Editing a nanobody against a TOPRIM domain protein

The surface covered by this nanobody lay on a TOPRIM nucleotidyl transferase/hydrolase domain-containing protein from Enterobacteriaceae. It took in a helix, neighbouring strands and a loop, with hydrophobic side chains bordered by charged and polar ones. All structures and outcomes here were predicted, and none came from a binding measurement.

Target sequence: LIMAVKKFAIILVEGDTEKALFQDFKTLLGYPIKKIVIANLWNVNINKYMPALTENSEIIVVFDTDRIENLDRFKNNLNLLKAKKHTIHLFQQTSNFEDELA

Starting nanobody: QVQLQESGGGLVQAGGSLRLSCAASGTLYSISIFGWYRQAPGKEREFVAAITNSGSTDYADSVKGRFTISRDNAKNTVYLQMNSLKPEDTAVYYCAVLQIRPGRLDVKEYWGQGTQVTVSS

A model of the two together, with the target as the first chain:
Amino acid sequence: LIMAVKKFAIILVEGDTEKALFQDFKTLLGYPIKKIVIANLWNVNINKYMPALTENSEIIVVFDTDRIENLDRFKNNLNLLKAKKHTIHLFQQTSNFEDELA
Amino acid sequence: QVQLQESGGGLVQAGGSLRLSCAASGTLYSISIFGWYRQAPGKEREFVAAITNSGSTDYADSVKGRFTISRDNAKNTVYLQMNSLKPEDTAVYYCAVLQIRPGRLDVKEYWGQGTQVTVSS
């Protein structure tokens, strides 16, 4: 997935564990990642992070449905991302998560 | 296209129970999150409960411990078991589904037409 993006990617992850994983993809495996941002779409407003979404990047949103808390906020965040001109990819974090990233 | 049909509403005395059903027809994406919402006369629609395709749930504080959302994957049907009903639970109840296809941002939301629940004192 990440190696298939046409440009460098900005990765939105839910927490520190995922940030460390994608940092390893960037530094150890050479994946084309520009930056990794912690932005959990269930509990923050994505507008706060819009300045980090620089032009000429694809956006990968990694989210989890194992624990949900505010569906209306989650929906609003997706609608705000949908309004962006960037190419945006949504990926659910699952037990086969690393396989989906390859 | 997905169509949602609610059923199971009606008139019940306070303290009673009702079970709402929401039958989905059409093709569901691999990520589907069903929700129940309600709207009382003169008020804004409010969130009641949600369930993901993996079975994770969330509830509004006002219904926690009294309402249970569940999902039957074989029937593509979502249920809302409502116990210990109160007059303030009186509303039109709506089923909704948020669908997300992995990959490119493909997010769609569908709503049912609603079913009336009336709780008398």

Residues are numbered sequentially along each chain, not by an antibody scheme. Each variant was built on the best design so far, called the current lead, which at first was the starting nanobody.

The first variant changed glutamate 109 to tyrosine in the binder's CDR3 loop, where the glutamate formed a salt bridge with target Lys75. Versus the current lead, it was predicted to bind far worse. No reliable pose emerged. Tyrosine is bulky and uncharged, so losing the charge pairing was a likely cause.

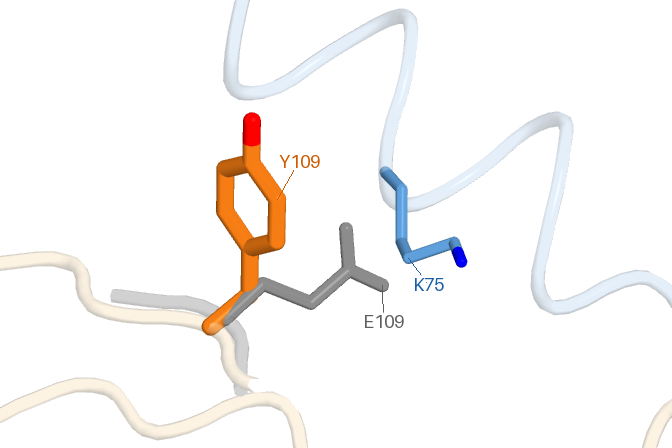
Glutamate 109 to tyrosine, overlaid on the earlier pose near target Lys75, with the old side chain gray, the new one orange and target residues blue. The close-ups each come from a single predicted structure, whose polar contacts are dashed; the discussion ignores those that don't recur across predictions.

The next changed aspartate 58 to glycine in CDR2 and glycine 103 to valine in CDR3. Asp58 lay against target Ile68 and Glu69, while Gly103 made a backbone hydrogen bond with target Leu90. The variant's affinity was estimated to be much lower than the current lead's. It could not be placed with confidence, and either removing one side chain or adding the other might have been responsible.

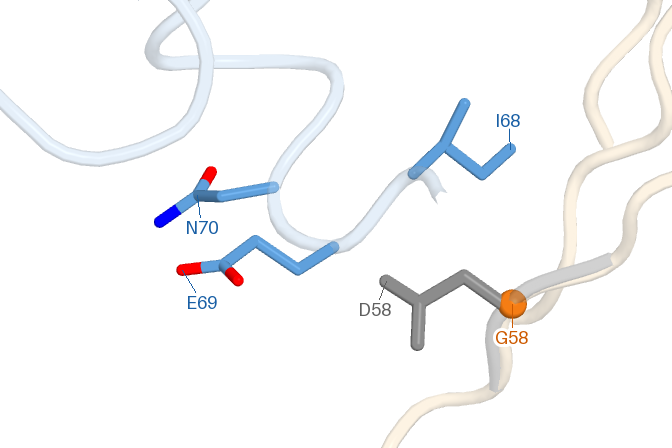
Aspartate 58 to glycine, overlaid on the earlier pose near target Ile68, Glu69 and Asn70.

Leucine 105 to aspartate altered a CDR3 residue that nestled among target Leu81, Lys82, Ile88 and Leu90 and bonded to Ile88 backbone to backbone. The edit was predicted to undermine the interaction. Aspartate kept that bond and formed a salt bridge with Lys82, but left both leucines, and binder Leu98 and Ile100 lost contact with target Phe74. The charge pair apparently could not repay the lost hydrophobic packing.

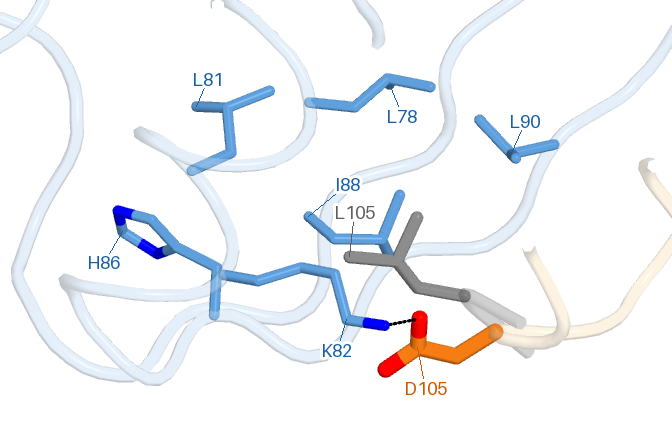
Leucine 105 to aspartate, with target Leu81, Lys82, Ile88 and Leu90.

Another variant combined aspartate 58 to threonine, leucine 105 to methionine and valine 107 to threonine. Besides the contacts already described for Asp58 and Leu105, this involved Val107, which rested on target Leu78. It was expected to bind less tightly than the current lead. Thr58 lost target Glu69, Met105 lost target Leu81, and the more polar Thr107 only grazed Leu78 and Leu90. Thinner packing at any of these sites could have contributed.

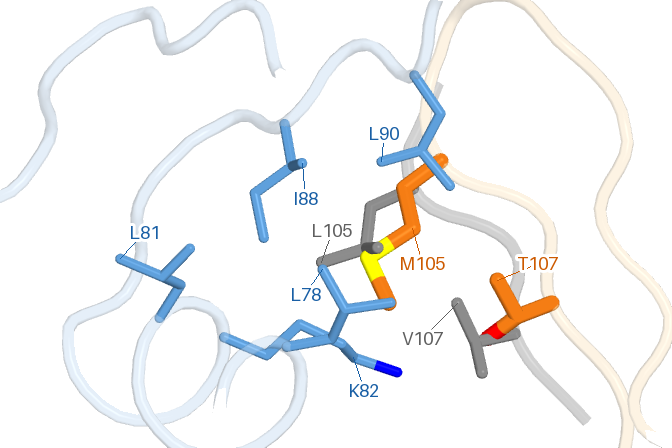
Leucine 105 to methionine and valine 107 to threonine, with target Leu78, Leu81, Lys82, Ile88 and Leu90.

Threonine 57 to alanine trimmed a CDR2 residue that only brushed target Ile68. Predicted binding remained comparable. Alanine brushed Ile68 too, and binder Ser56 gained a hydrogen bond to that residue's backbone. The threonine side chain seemed to have contributed little.

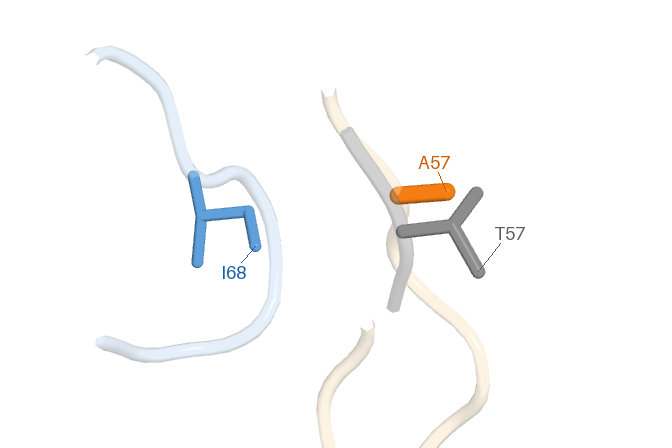
Threonine 57 to alanine, beside target Ile68.

Serine 54 to threonine was then paired with threonine 57 to glutamate. Both CDR2 residues had only glancing contacts, Ser54 with target Thr65 and Asp66, and Thr57 with target Ile68. Versus the current lead, the pair was predicted to bind about equally well. Thr54 hydrogen-bonded to Thr65 and Asp66, while Glu57 stayed peripheral. New hydrogen bonds need not bring a net gain, since they often replace bonds to water.

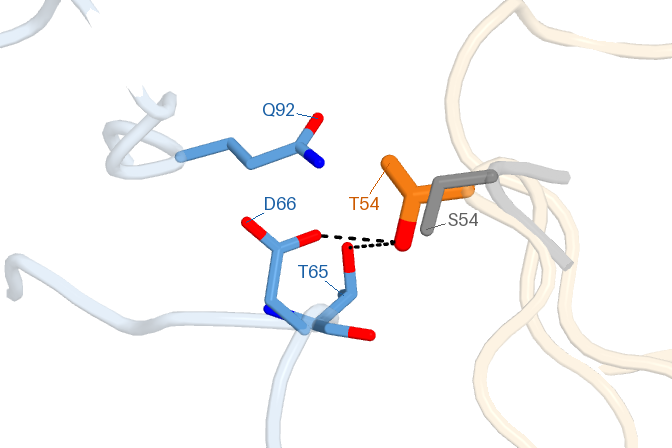
Serine 54 to threonine, with target Thr65, Asp66 and Gln92.

Threonine 52 to serine and serine 56 to arginine in CDR2 came with arginine 104 to tyrosine in CDR3. Thr52 leaned on target Thr65 and Ile68, Ser56 bonded to the backbone of target Thr65 and Asp66, and Arg104 skimmed target Thr87, Ile88 and His89. Affinity was estimated to be lower than the current lead's. Ser52 and Arg56 both lost Thr65, and Tyr104 found no stable contact. A looser hold on the target loop was one plausible cause.

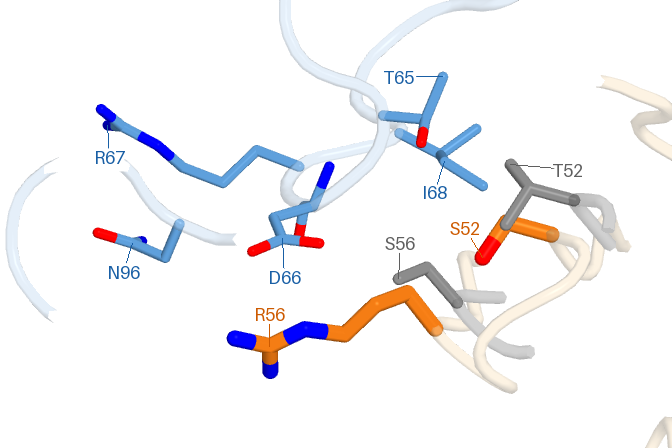
Serine 56 to arginine and threonine 52 to serine, with target Thr65, Asp66, Arg67 and Ile68.

The following variant joined serine 54 to threonine, threonine 57 to alanine and leucine 105 to phenylalanine. The first two sites lightly touched the target loop, and Leu105 sat among target Leu81, Lys82, Ile88 and Leu90. These edits were predicted to reinforce the interaction, and all three passed into the current lead. Thr54 bonded to target Thr65 and Asp66, Ala57 stayed marginal, and Phe105 exchanged Leu81 for target Leu78 while keeping its other contacts. The larger ring may have filled the hydrophobic patch better, though it was not tested alone.

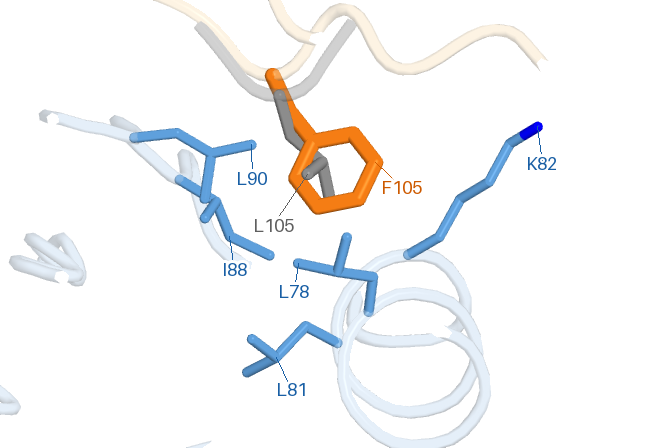
Leucine 105 to phenylalanine, with target Leu78, Leu81, Lys82, Ile88 and Leu90.

Alanine 57 to valine enlarged the residue that just reached target Ile68. The variant was expected to bind more tightly than the current lead, and replaced it. Valine still only brushed Ile68, and binder Ala50 lost contact with target Leu71, so the contacts did not explain the gain. Valine's preference for extended backbone may have steadied the binder itself.

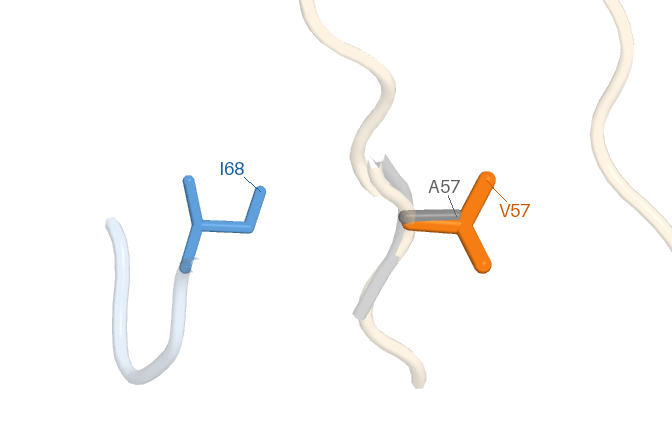
Alanine 57 to valine, beside target Ile68.

Next came threonine 54 to valine, isoleucine 100 to histidine and arginine 104 to histidine. Thr54 bonded to target Thr65 and Asp66, Ile100 in CDR3 pressed against target Phe63, Phe74 and Leu90, and Arg104 touched target Thr87. Predicted binding deteriorated sharply, leaving no dependable pose. Valine lacks the hydrogen-bonding hydroxyl, and histidine brought polarity to a hydrophobic cluster, but the effects could not be separated.

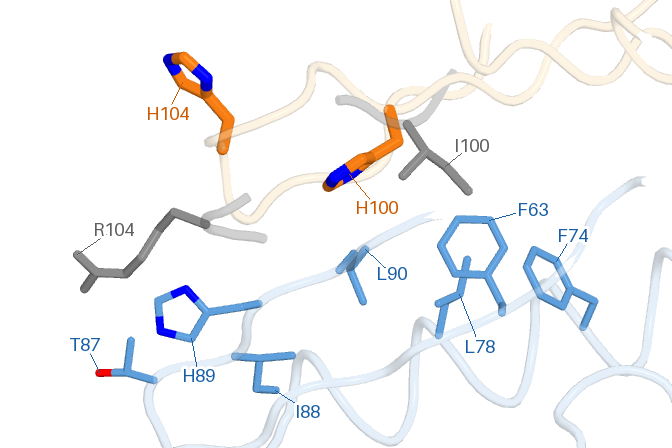
Isoleucine 100 to histidine and arginine 104 to histidine, overlaid on the earlier pose near target Phe63, Phe74, Thr87 and Leu90.

Aspartate 58 to glutamate was combined with glycine 103 to leucine, at the sites touching target Ile68 and Glu69 and the backbone of target Leu90, respectively. Versus the current lead, this variant was predicted to bind far worse. Glu58 reached further, to target Asn70 and the backbone of Leu71. Leu103, however, made no lasting contact, and amid other shifts binder Ile100 came off Leu90, suggesting that CDR3 had been displaced.

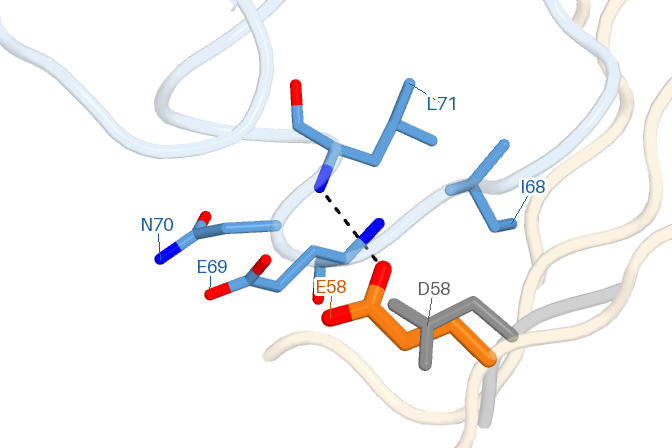
Aspartate 58 to glutamate, with target Ile68, Glu69, Asn70 and Leu71.

Isoleucine 31 to valine in CDR1 accompanied threonine 54 to aspartate and serine 56 to alanine. Ile31 lay on target Phe63 and Gln92, Thr54 bonded to target Thr65 and Asp66, and Ser56 bonded to the Asp66 backbone. Estimated affinity was close to the current lead's. Val31 kept both partners, and Ala56 lay along target Asp66, Arg67 and Ile68. Asp54 bonded to Thr65, Asp66 and Gln92 but approached the like charge of target Asp64, so gains and costs may have cancelled.

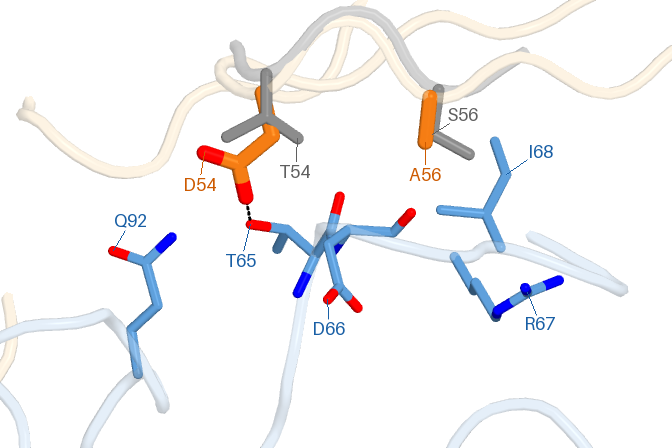
Threonine 54 to aspartate and serine 56 to alanine, with target Thr65, Asp66, Arg67, Ile68 and Gln92.

Glycine 103 to leucine was then made alone, at the backbone link to target Leu90. The interaction was predicted to be severely undermined. That hydrogen bond vanished, as did the one between binder Phe105 and target Ile88, and binder Ile100 lost Leu90. New packing by binder Pro102 and Ile33 did not compensate. Glycine's small size and backbone freedom probably allowed CDR3 to pair with the target strand.

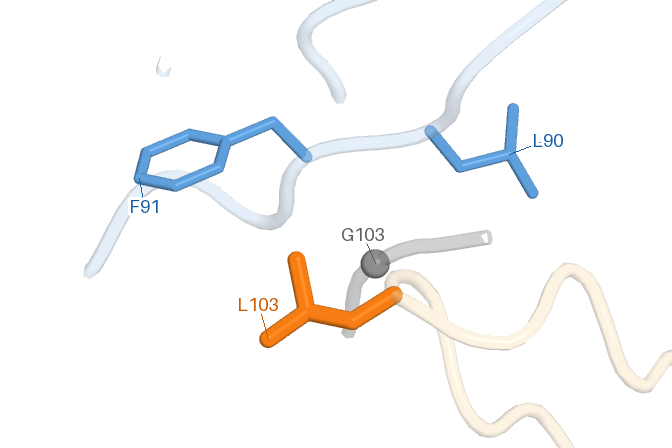
Glycine 103 to leucine, with target Leu90 and Phe91.

A further variant carried isoleucine 33 to tryptophan, serine 56 to threonine and glycine 103 to methionine. Ile33 in CDR1 touched target Trp42 and Leu71, while Ser56 and Gly103 bonded to the backbone of target Asp66 and Leu90, respectively. It was expected to bind far less tightly than the current lead, and gave no trustworthy pose. This fitted a need for glycine at 103, although the bulky tryptophan could also have interfered.

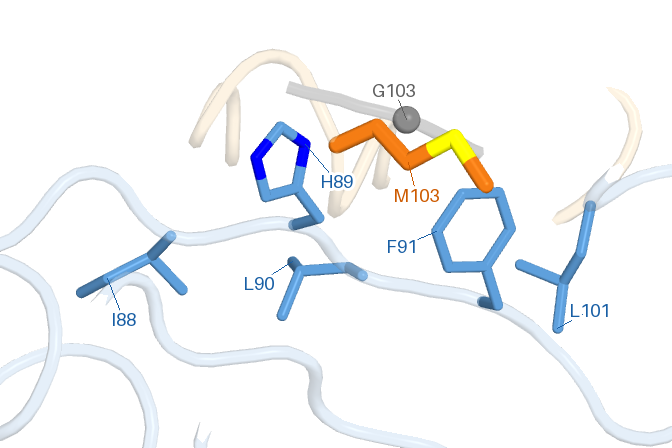
Glycine 103 to methionine, overlaid on the earlier pose near target Ile88, His89, Leu90 and Phe91.

Threonine 54 to aspartate returned with isoleucine 100 to threonine. Thr54 bonded to target Thr65 and Asp66, and Ile100 sat against target Phe63, Phe74 and Leu90. Predicted binding deteriorated greatly, and no convincing complex formed. Since Asp54 had been tolerated in another combination, the smaller, polar residue at 100 was the likelier cause.

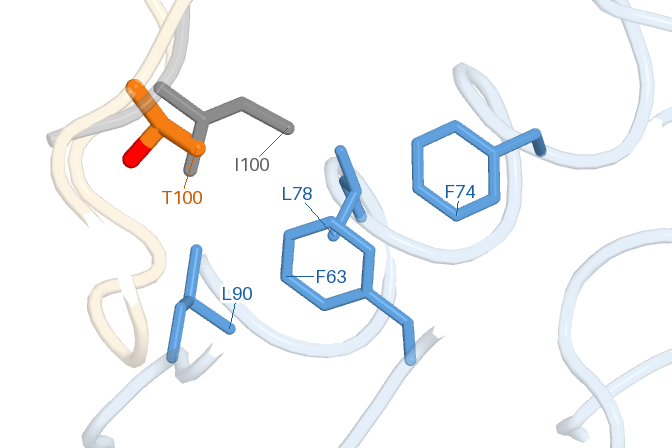
Isoleucine 100 to threonine, overlaid on the earlier pose near target Phe63, Phe74, Leu78 and Leu90.

Threonine 52 to asparagine, threonine 54 to asparagine and isoleucine 100 to arginine were made together. Both threonines bonded to the backbone of target Thr65, and Ile100 occupied the cluster around target Phe74. Versus the current lead, the variant was predicted to bind far worse. Its placement was uncertain. Burying arginine among hydrophobic residues would be costly, though the asparagines may have shared the blame.

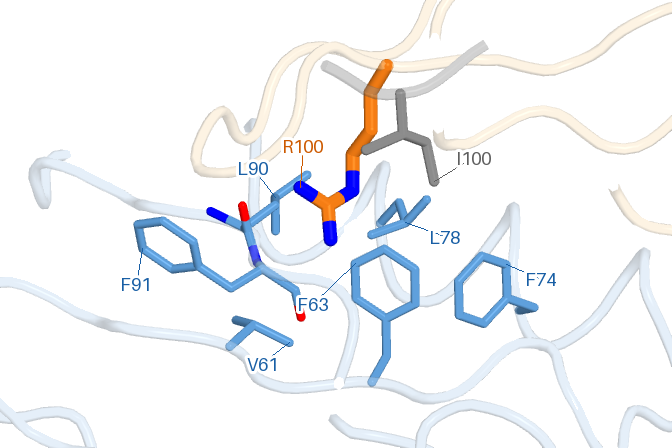
Isoleucine 100 to arginine, overlaid on the earlier pose near target Phe63, Phe74, Leu78 and Leu90.

Isoleucine 31 to arginine and aspartate 58 to phenylalanine altered the residues lying on target Phe63 and Gln92, and on target Ile68 and Glu69, respectively. Affinity was estimated to be far below the current lead's. No credible pose was found. Either a charge beside Phe63 or a large ring against the target loop might have disrupted the fit.

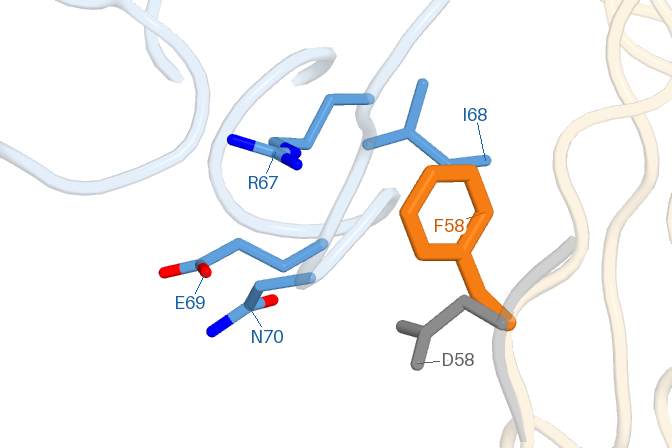
Aspartate 58 to phenylalanine, overlaid on the earlier pose near target Arg67, Ile68, Glu69 and Asn70.

Serine 56 to glycine was paired with proline 102 to asparagine. Ser56 touched target Asp66 and bonded to its backbone, while Pro102 in CDR3 skimmed target Leu90 and Phe91. The edits were predicted to reinforce the interaction, and both entered the current lead. Gly56 made a backbone hydrogen bond with target Thr65, and Asn102 settled against Phe91 and bonded to the backbone of target Gln92. Either loop, or both, may have fitted more closely.

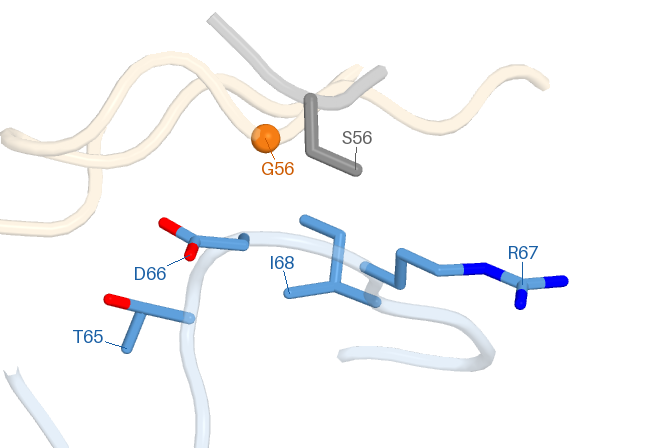
Serine 56 to glycine, with target Thr65, Asp66, Arg67 and Ile68.

Glycine 35 to proline came with leucine 98 to arginine and phenylalanine 105 to isoleucine. Gly35 in CDR1 had no regular target contact, Leu98 in CDR3 lay on target Phe74 and Lys75, and Phe105 covered target Leu78, Lys82, Ile88 and Leu90. The variant was expected to bind far less tightly than the current lead, and lacked a reliable pose. Proline could have distorted the binder, arginine could have repelled Lys75, and isoleucine offered less surface.

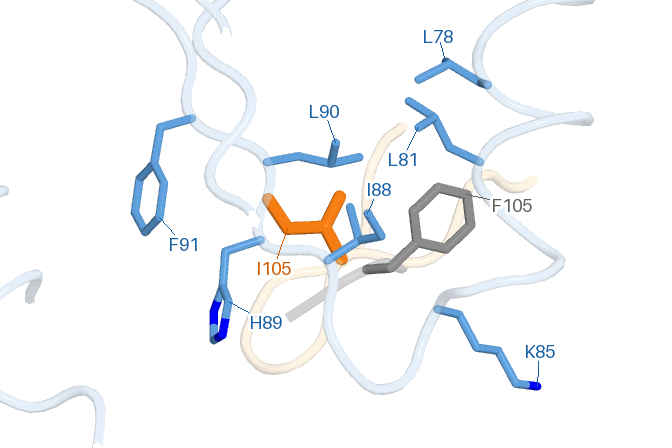
Phenylalanine 105 to isoleucine, overlaid on the earlier pose near target Leu78, Leu81, Ile88 and Leu90.

The best design overall carried serine 54 to threonine, serine 56 to glycine, threonine 57 to valine, proline 102 to asparagine and leucine 105 to phenylalanine. It was predicted to bind far better than the starting nanobody, with a confidently modelled interface.

Final nanobody: QVQLQESGGGLVQAGGSLRLSCAASGTLYSISIFGWYRQAPGKEREFVAAITNTGGVDYADSVKGRFTISRDNAKNTVYLQMNSLKPEDTAVYYCAVLQIRNGRFDVKEYWGQGTQVTVSS

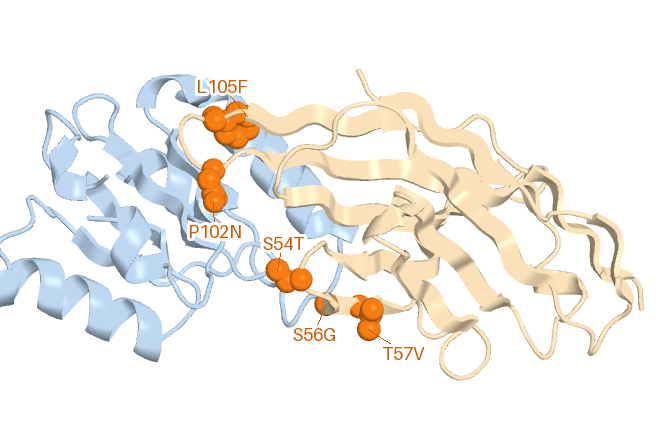
The final complex, with the target pale blue, the binder pale orange and side chains that differ from the start as orange spheres.

For this target, the predictions favored hydrophobic side chains over its hydrophobic centre. Binder Ile100 met target Phe63, Phe74 and Leu90, and Phe105 covered target Leu78, Ile88 and Leu90, supported by binder Ile31, Ile33, Phe47, Leu98 and Val107. They also favored backbone pairing with the target strand through positions 103 and 105, with glycine at 103 and Asn102 bonding alongside.

Around that centre, they favored binder Glu109 opposite target Lys75, with framework Tyr37 bonding to target Asp72 and Lys75. Against the target loop, the best arrangement was compact: binder Thr52, Thr54, Gly56, Val57 and Asp58. The choices to avoid were a side chain at 103, an acid at 105 and loss of the charge at 109. Polar or charged residues at 100 also looked unfavorable, though they were only tested alongside other edits.